User: What surface does this minibinder cover on its target, the MarR transcriptional repressor from Actinomycetes?

Target: MSSEREDLVAELLLRSRKLSTETVMFHAAIAEQNGLSAVESKVTDYLARLGPLTPKELAEYAGLAPASVTALVDRLERKGVVNRMPHPDDRRKVLVRVDPANVERAAPLWDFIVAAMKSIAAGYSDEQLQTVIGFLDQAAAITHESTVRLTHRSAE

Starting binder: QPPKLSNGTQFLRLLMLNAELREAVREGASDEELKEMIREGYRKIYGEDAEPSERFMERMIKSARQ

Folding the sequences together gives this model.
């Protein structure tokens, strides 16, 4: 028989997986509403989280061939999602970034979930919210590290 | 003072601010420079009278440095 603490940790793991699944489904629905393919949405998310990236970095993060990245960036630029900017000190280098106007267009799609999350948070004390924030930070870091370990394992 | 931005706009602009901080970190920005970026971005999101807490700024900087 497991301890009550072991049962709570098991429940935590199950609910974390459930949240992860729902987050993936929500981002896919957002992408569909914006007329983006899954790959286009993944690349846009990398740019939103990591800032401007070179096409080479995008290819590496997305697991794409260089020609595929060029075509993808062209499509995203035509859709107004990203733009290209030259490197200030090396005109041969190109950076790709999220177009700020696209952020404003996407905002209505997030209104409900953000308001709902604020309503959920209102039921917690500041101290409880700080605990939850701390857990989410650690879980995100562990998940990222786990991804890196899996990808290095495949390459090595 | 302009009306509050919608919840979606506030959140997405916060994500953009987070990305700008990551780029500034890559370019060697100090903690003091990052805090000023956060204060400026925060006011654009929540209003000119809004001020982020020290804890909020410290957590955003820690996240940007990961």
């Amino acid at each position: 028989m497991s301890s009550e603490r072991e049962d709570l940790v098991a429940e935590l793991l199950l609910r974390s997986r459930k949240l992860s699944t729902e987050t993936v489904m929500f981002h896919a629905a957002i992408a569909e509403q914006n007329g983006l393919s899954a790959v286009e949405s993944k690349v846009t998310d990398y740019l939103a989280r990591l800032g401007p990236l070179t096409p080479k970095e995008l290819a590496e993060y997305a697991g794409l061939a260089p020609a595929s990245v060029t075509a993808l960036v062209d499509r995203l630029e035509r859709k107004g999602v990203v733009n290209r900017m030259p490197h200030p000190d090396d005109r041969r280098k190109v950076l790709v970034r999220v177009d700020p106007a696209n952020v404003e267009r996407a905002a209505p799609l997030w209104d409900f979930i953000v308001a709902a999350m604020k309503s959920i948070a209102a039921g917690y004390s500041d101290e409880q919210l700080q605990t939850v924030i701390g857990f989410l930070d650690q879980a995100a870091a562990i998940t990222h590290e786990s991804t890196v370990r899996l990808t290095h394992r495949s390459a090595e | 003072q302009p009306p509050k931005l919608s919840n979606g706009t506030q959140f997405l602009r916060l994500l953009m601010l987070n990305a700008e901080l990551r780029e500034a970190v890559r370019e060697g920005a100090s903690d003091e420079e990052l805090k000023e970026m956060i204060r400026e971005g925060y006011r654009k999101i929540y209003g000119e009278d809004a001020e982020p807490s020290e804890r909020f700024m410290e957590r955003m900087i820690k996240s940007a440095r990961q």

Expert: The binder's first helix lies across the target's helical stretch from V103 to K118 and reaches the turn around R49 and P52, while its third helix meets target Q130. Every structure and outcome here is computed, with no binder made or tested.

User: What does G8D+L12I+R26A do to the starting binder?

Expert: It ranks far lower and is dropped. All three edits are in the first helix, where G8 hydrogen-bonds through its backbone to target D111, L12 rests against target V103, A106, A107 and W110, and R26 grazes target L50 and P52. No reliable complex emerges. Aspartate may crowd and repel D111, but no edit is isolated.

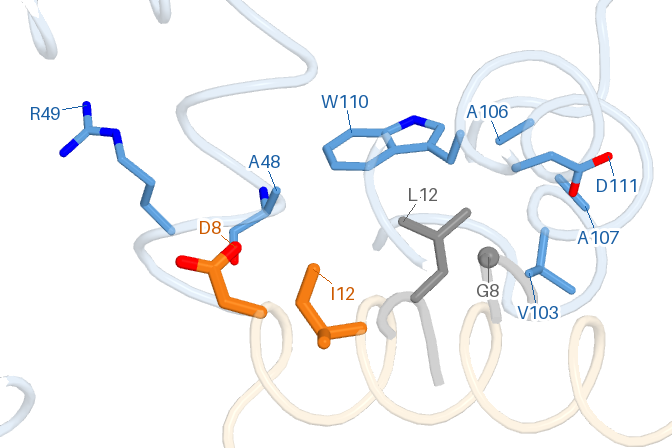
L12I and G8D near target A107, W110 and D111, with old side chains gray, new ones orange and target residues blue. In every panel, a dashed line is a polar contact in that particular model; the text follows the consensus of the predictions, so the two can differ.

User: And T9A+A19G+E20Y?

Expert: This variant ranks higher and becomes the incumbent, the best design so far. In the first helix, E20 has no lasting partner, whereas Y20 packs against target P52. Aromatic rings suit proline's flat face, which may explain the gain. Binder positions 9 and 19 only brush the target, before and after.

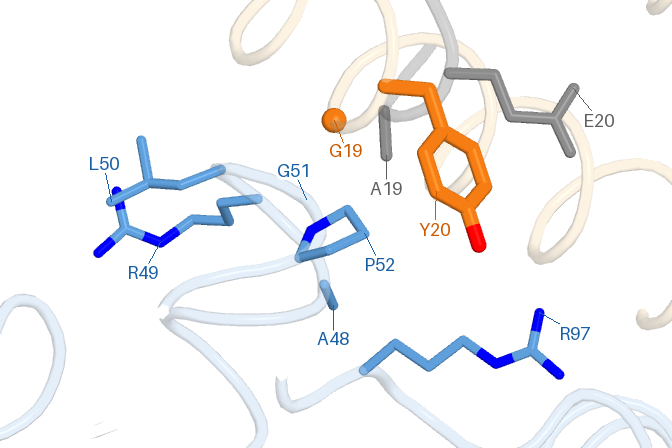
A19G and E20Y beside target A48, G51 and P52.

User: How does L15K+R55V compare?

Expert: It is predicted to be harmless but no help, so the incumbent stays. Leucine and lysine at 15, in the first helix, both skim target A48. In the third helix, valine gives up R55's hydrogen bond and packing with target Q130, suggesting that these are dispensable.

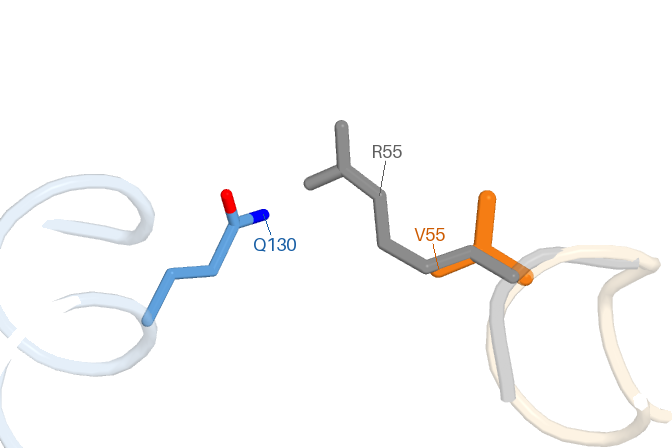
R55V near target Q130.

User: What about G8D+R13Q+Y20W?

Expert: The predicted effect is strongly negative, and the binder finds no dependable placement. At stake are G8's bond to target D111, R13's salt bridge from the first helix to target E104, and Y20's contact with target P52. G8D recurs, making it the main suspect.

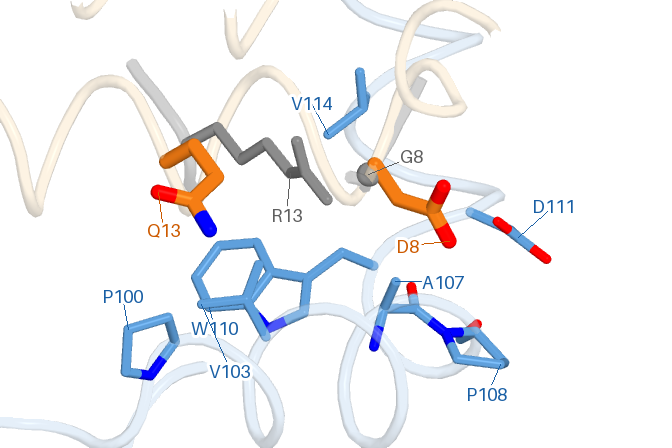
G8D and R13Q near target V103, W110 and D111.

User: What happens with N7D+L15R+E27R?

Expert: It is predicted to bind more tightly and becomes the incumbent. At the start of the first helix, D7 keeps asparagine's packing on target V114, A115 and K118, and turns the hydrogen bond with K118 into a salt bridge. At the helix's far end, E27 sits near the like-charged target D89, whereas R27 packs on target P88. Both edits plausibly improve the charge match. R15 makes only glancing contact.

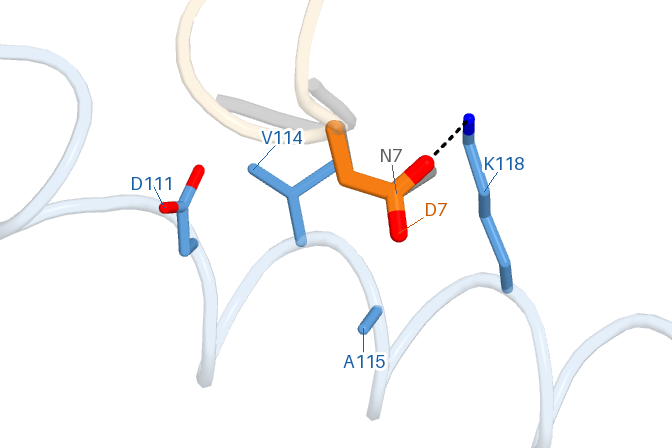
N7D beside target V114, A115 and K118.

User: And R13I+R15Q+R55I?

Expert: The ranking is essentially unchanged, so the incumbent stands. I13 trades the salt bridge to target E104 for packing on target V103, and Q15 settles against target A48. I55 leaves target Q130, and binder R22 loses its hydrogen bond to the backbone of target R49. The new packing may offset the lost polar contacts.

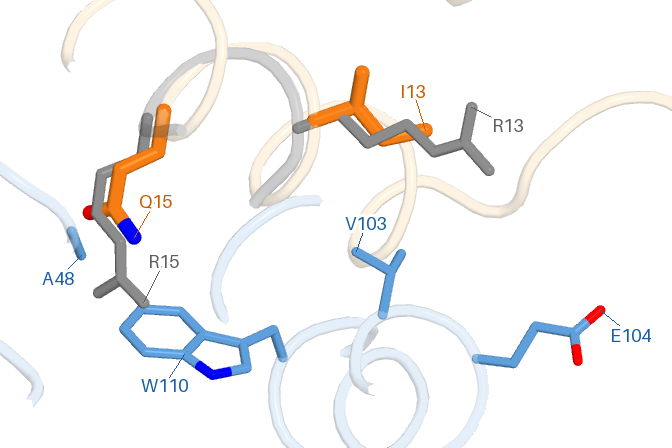
R13I and R15Q near target A48, V103 and E104.

User: What does G8K+R15I give?

Expert: It ranks far worse, with no trustworthy complex to inspect. R15 only grazes target A48 and W110, so replacing G8, which bonds to target D111, is the likelier cause. Lysine should complement D111's charge, which points to a lack of room.

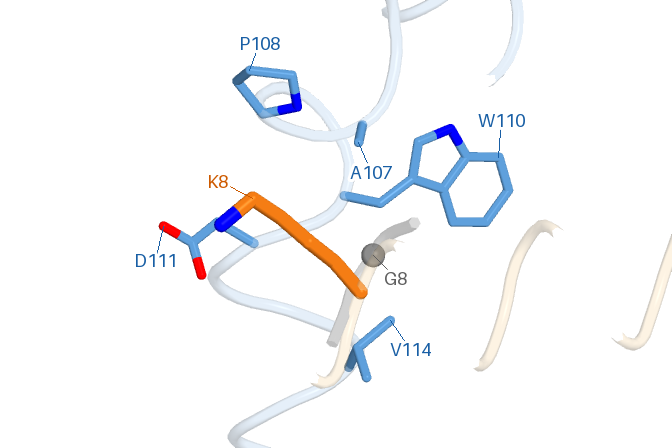
G8K near target A107, W110 and D111.

User: How about Q10W+R26F+R55N?

Expert: This set is predicted to be harmful. In the first helix, W10 packs on target V114 and K118 but loses glutamine's hydrogen bond to K118. The incumbent's R26 hydrogen-bonds to the backbone of target L50 and P52, which phenylalanine's ring cannot do; F26 merely brushes target E57. Binder R22 also slips off L50, and N55 leaves target Q130. Since earlier variants tolerate losing Q130, positions 10 and 26 look more responsible.

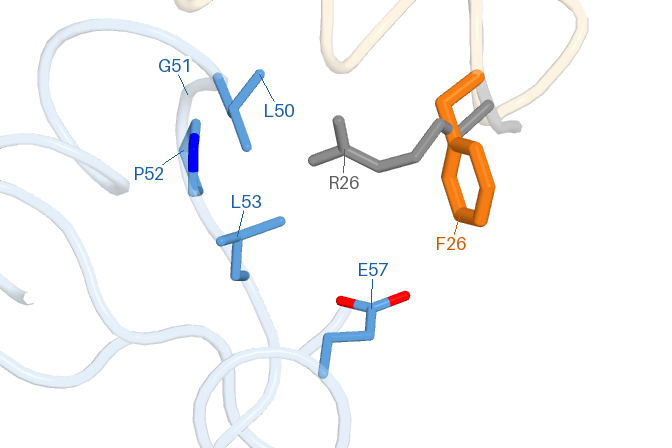
R26F beside target L50, P52 and E57.

User: And N18Q+E23F?

Expert: The predicted effect is positive, and both edits join the incumbent. In the first helix, E23 packs only on target P52, while F23 also reaches target P88 and L95, a nonpolar patch well suited to a ring. Neither residue at 18 holds on to the target, so F23 is the probable contributor. Elsewhere, binder R55 packs on target Q130 and binder L12 loses target V103.

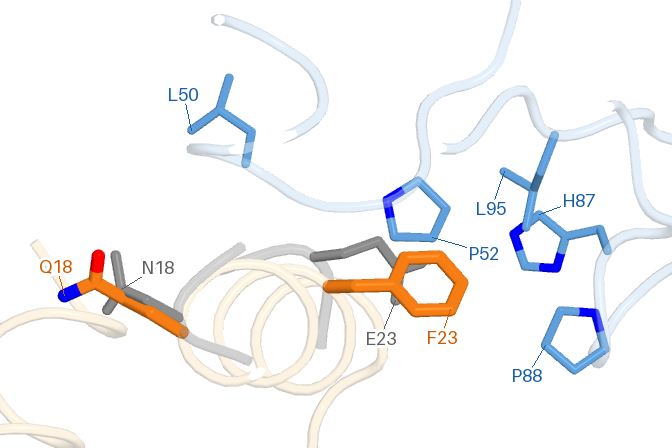
E23F and N18Q near target P52, P88 and L95.

User: What comes of A9F+L12F?

Expert: It ranks lower. Where A9 barely reaches the target, F9 packs on target E104, A107 and P108. F12 keeps leucine's partners and adds target V103, and binder R15 gains a salt bridge to target D45. These added contacts don't explain the decline, though the rings may be too bulky here.

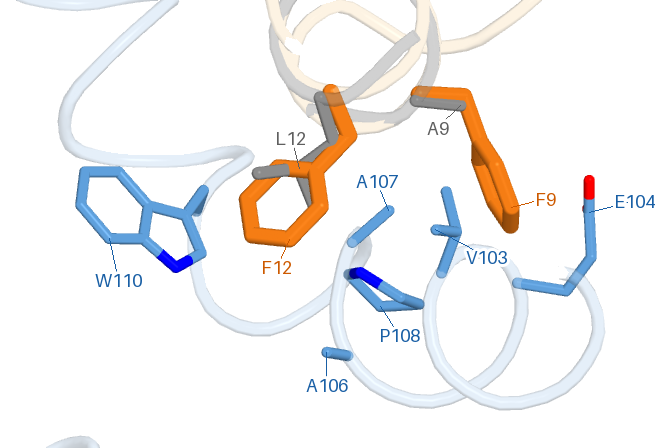
L12F and A9F against target V103, A107, P108 and W110.

User: What about L12M+F23R+R27E?

Expert: It is predicted to bind more weakly. M12 keeps target W110 and gains V103, but leaves A106 and A107. R23 hydrogen-bonds to the backbone of target P52 and pairs with target E57, yet abandons P88 and L95. E27 replaces the incumbent's salt bridge to target D89 with like charges side by side. Any of these could contribute.

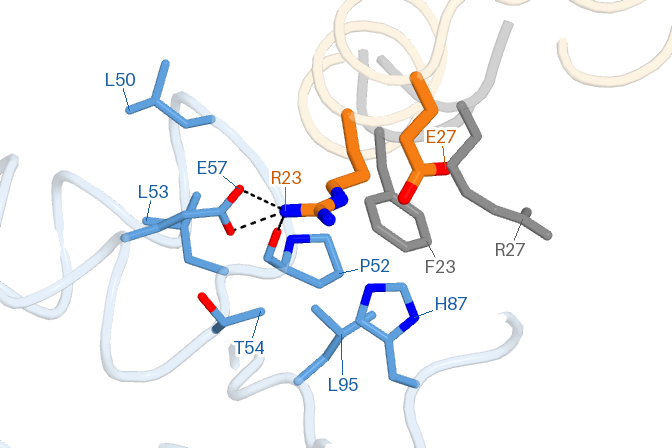
F23R and R27E near target P52, E57 and L95.

User: And F23Y+R59Y?

Expert: It ranks about level, leaving the incumbent in place. Y23 retains target P52 and L95 but not P88, so either ring seems acceptable. In the third helix, R59 hardly reaches target Q130 and I133, and Y59 has no lasting contact.

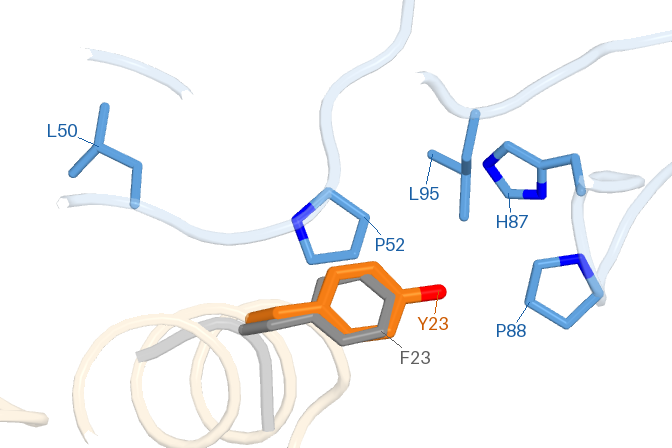
F23Y beside target P52, P88 and L95.

User: How does Q10L+R13K+R27K fare?

Expert: It ranks worse. L10 cannot hydrogen-bond to target K118 and drifts out of contact. K13 loses the salt bridge to target E104, and K27 keeps target P88 but loses the bridge to D89. Lysine preserves the charge, but apparently not the reach and geometry of arginine's bonds. The cost can't be assigned to one edit.

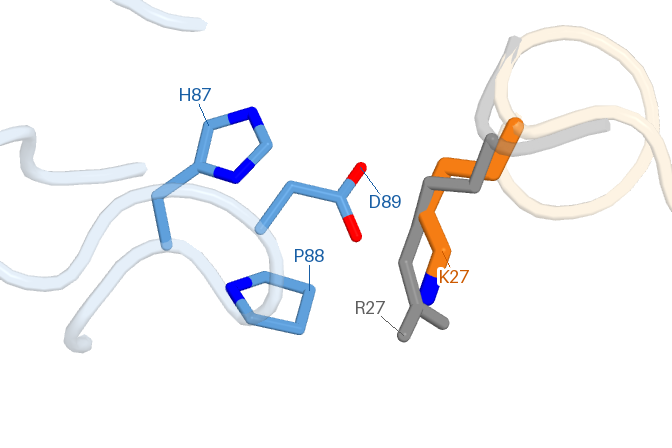
R27K near target P88 and D89.

User: What about G8I+A9K+R59L?

Expert: It is predicted to be very harmful. I8 packs on target A107, W110, D111 and V114 but lacks glycine's backbone bond to D111. Binder S6, just before the first helix, also loses D111, and binder D7 leaves target V114 and A115, as though isoleucine pries the helix away. K9 gains a salt bridge to target E104, while L59 makes no lasting contact.

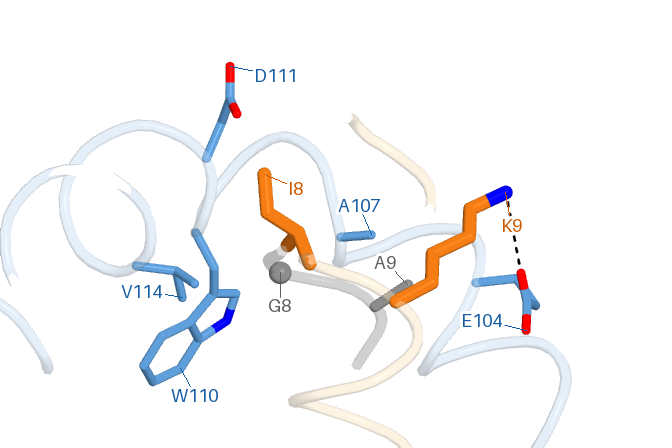
G8I and A9K near target E104, W110 and D111.

User: And D7Q+G8S+G19E?

Expert: The variant ranks far lower. S8 hydrogen-bonds to target W110's backbone and to D111, but binder S6 and Q10 lose their bonds to target D111 and K118. Q7 only packs on K118, without a salt bridge. E19 presses on target A48, which glycine just skims. Even serine may displace the helix, though the other edits could share the blame.

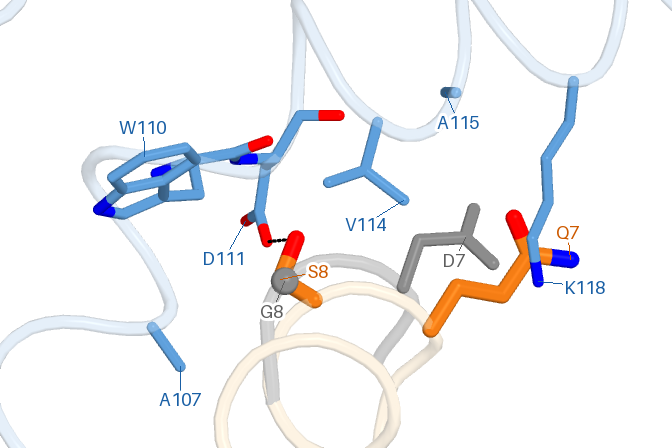
G8S and D7Q near target W110, D111 and K118.

User: What does D7S+G19Y+R55E do?

Expert: It is predicted to bind far more weakly. S7 keeps target V114 and A115 but loses K118, and E55 leaves target Q130. Unlike glycine, Y19 packs widely, on target L47, A48, G51, P52, R97 and V98, and hydrogen-bonds to V98's backbone. Its bulk may shift the helix, or the lost salt bridge may matter more.

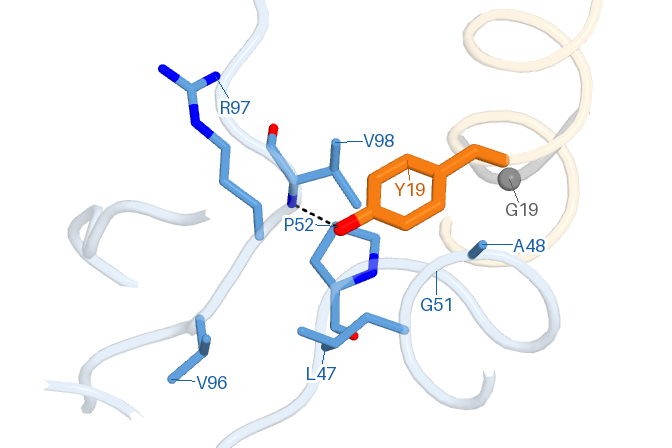
G19Y among target A48, P52, R97 and V98.

User: Which design is best overall?

Expert: The incumbent, carrying N7D+T9A+L15R+N18Q+A19G+E20Y+E23F+E27R. It ranks far better than the start, with a confidently predicted interface.

Final binder: QPPKLSDGAQFLRLRMLQGYLRFAVRRGASDEELKEMIREGYRKIYGEDAEPSERFMERMIKSARQ

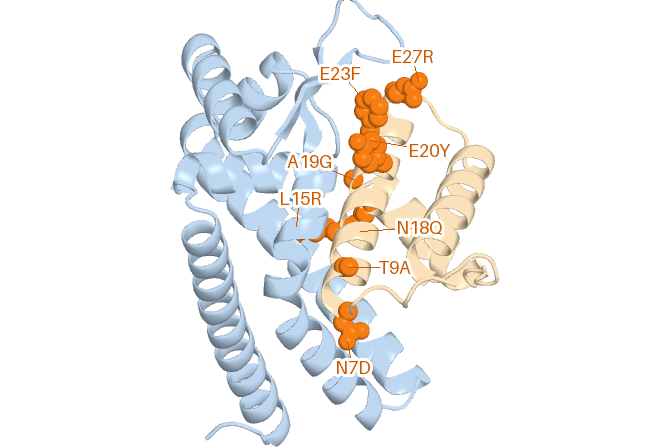
The final complex, with the target pale blue, the binder pale orange and side chains that differ from the start as orange spheres.

User: So what does this target want from a binder?

Expert: The predictions favor a close-lying first helix held at both ends, though the edits come in groups and individual roles are inferred.

At one end, they favor glycine at binder position 8 against target D111, since every variant replacing it ranks far worse. Around it, S6 bonds to D111, an acidic D7 and a polar Q10 engage target K118, and the nonpolar F11 and L12 cover target W110.

At the other end, they favor aromatic rings at binder positions 20 and 23 over target P52, with F23 extending to P88 and L95. Arginines at 22 and 26 bond to the backbone of the target's turn, and R27 pairs with target D89.

Binder positions 15, 55 and 59 look tolerant, and 13 seems to accept isoleucine in place of arginine. The predictions argue against an acid at 27, against losing the bonds to target K118, and against bulk at 9, 12 or 19, where added contacts accompany lower rankings.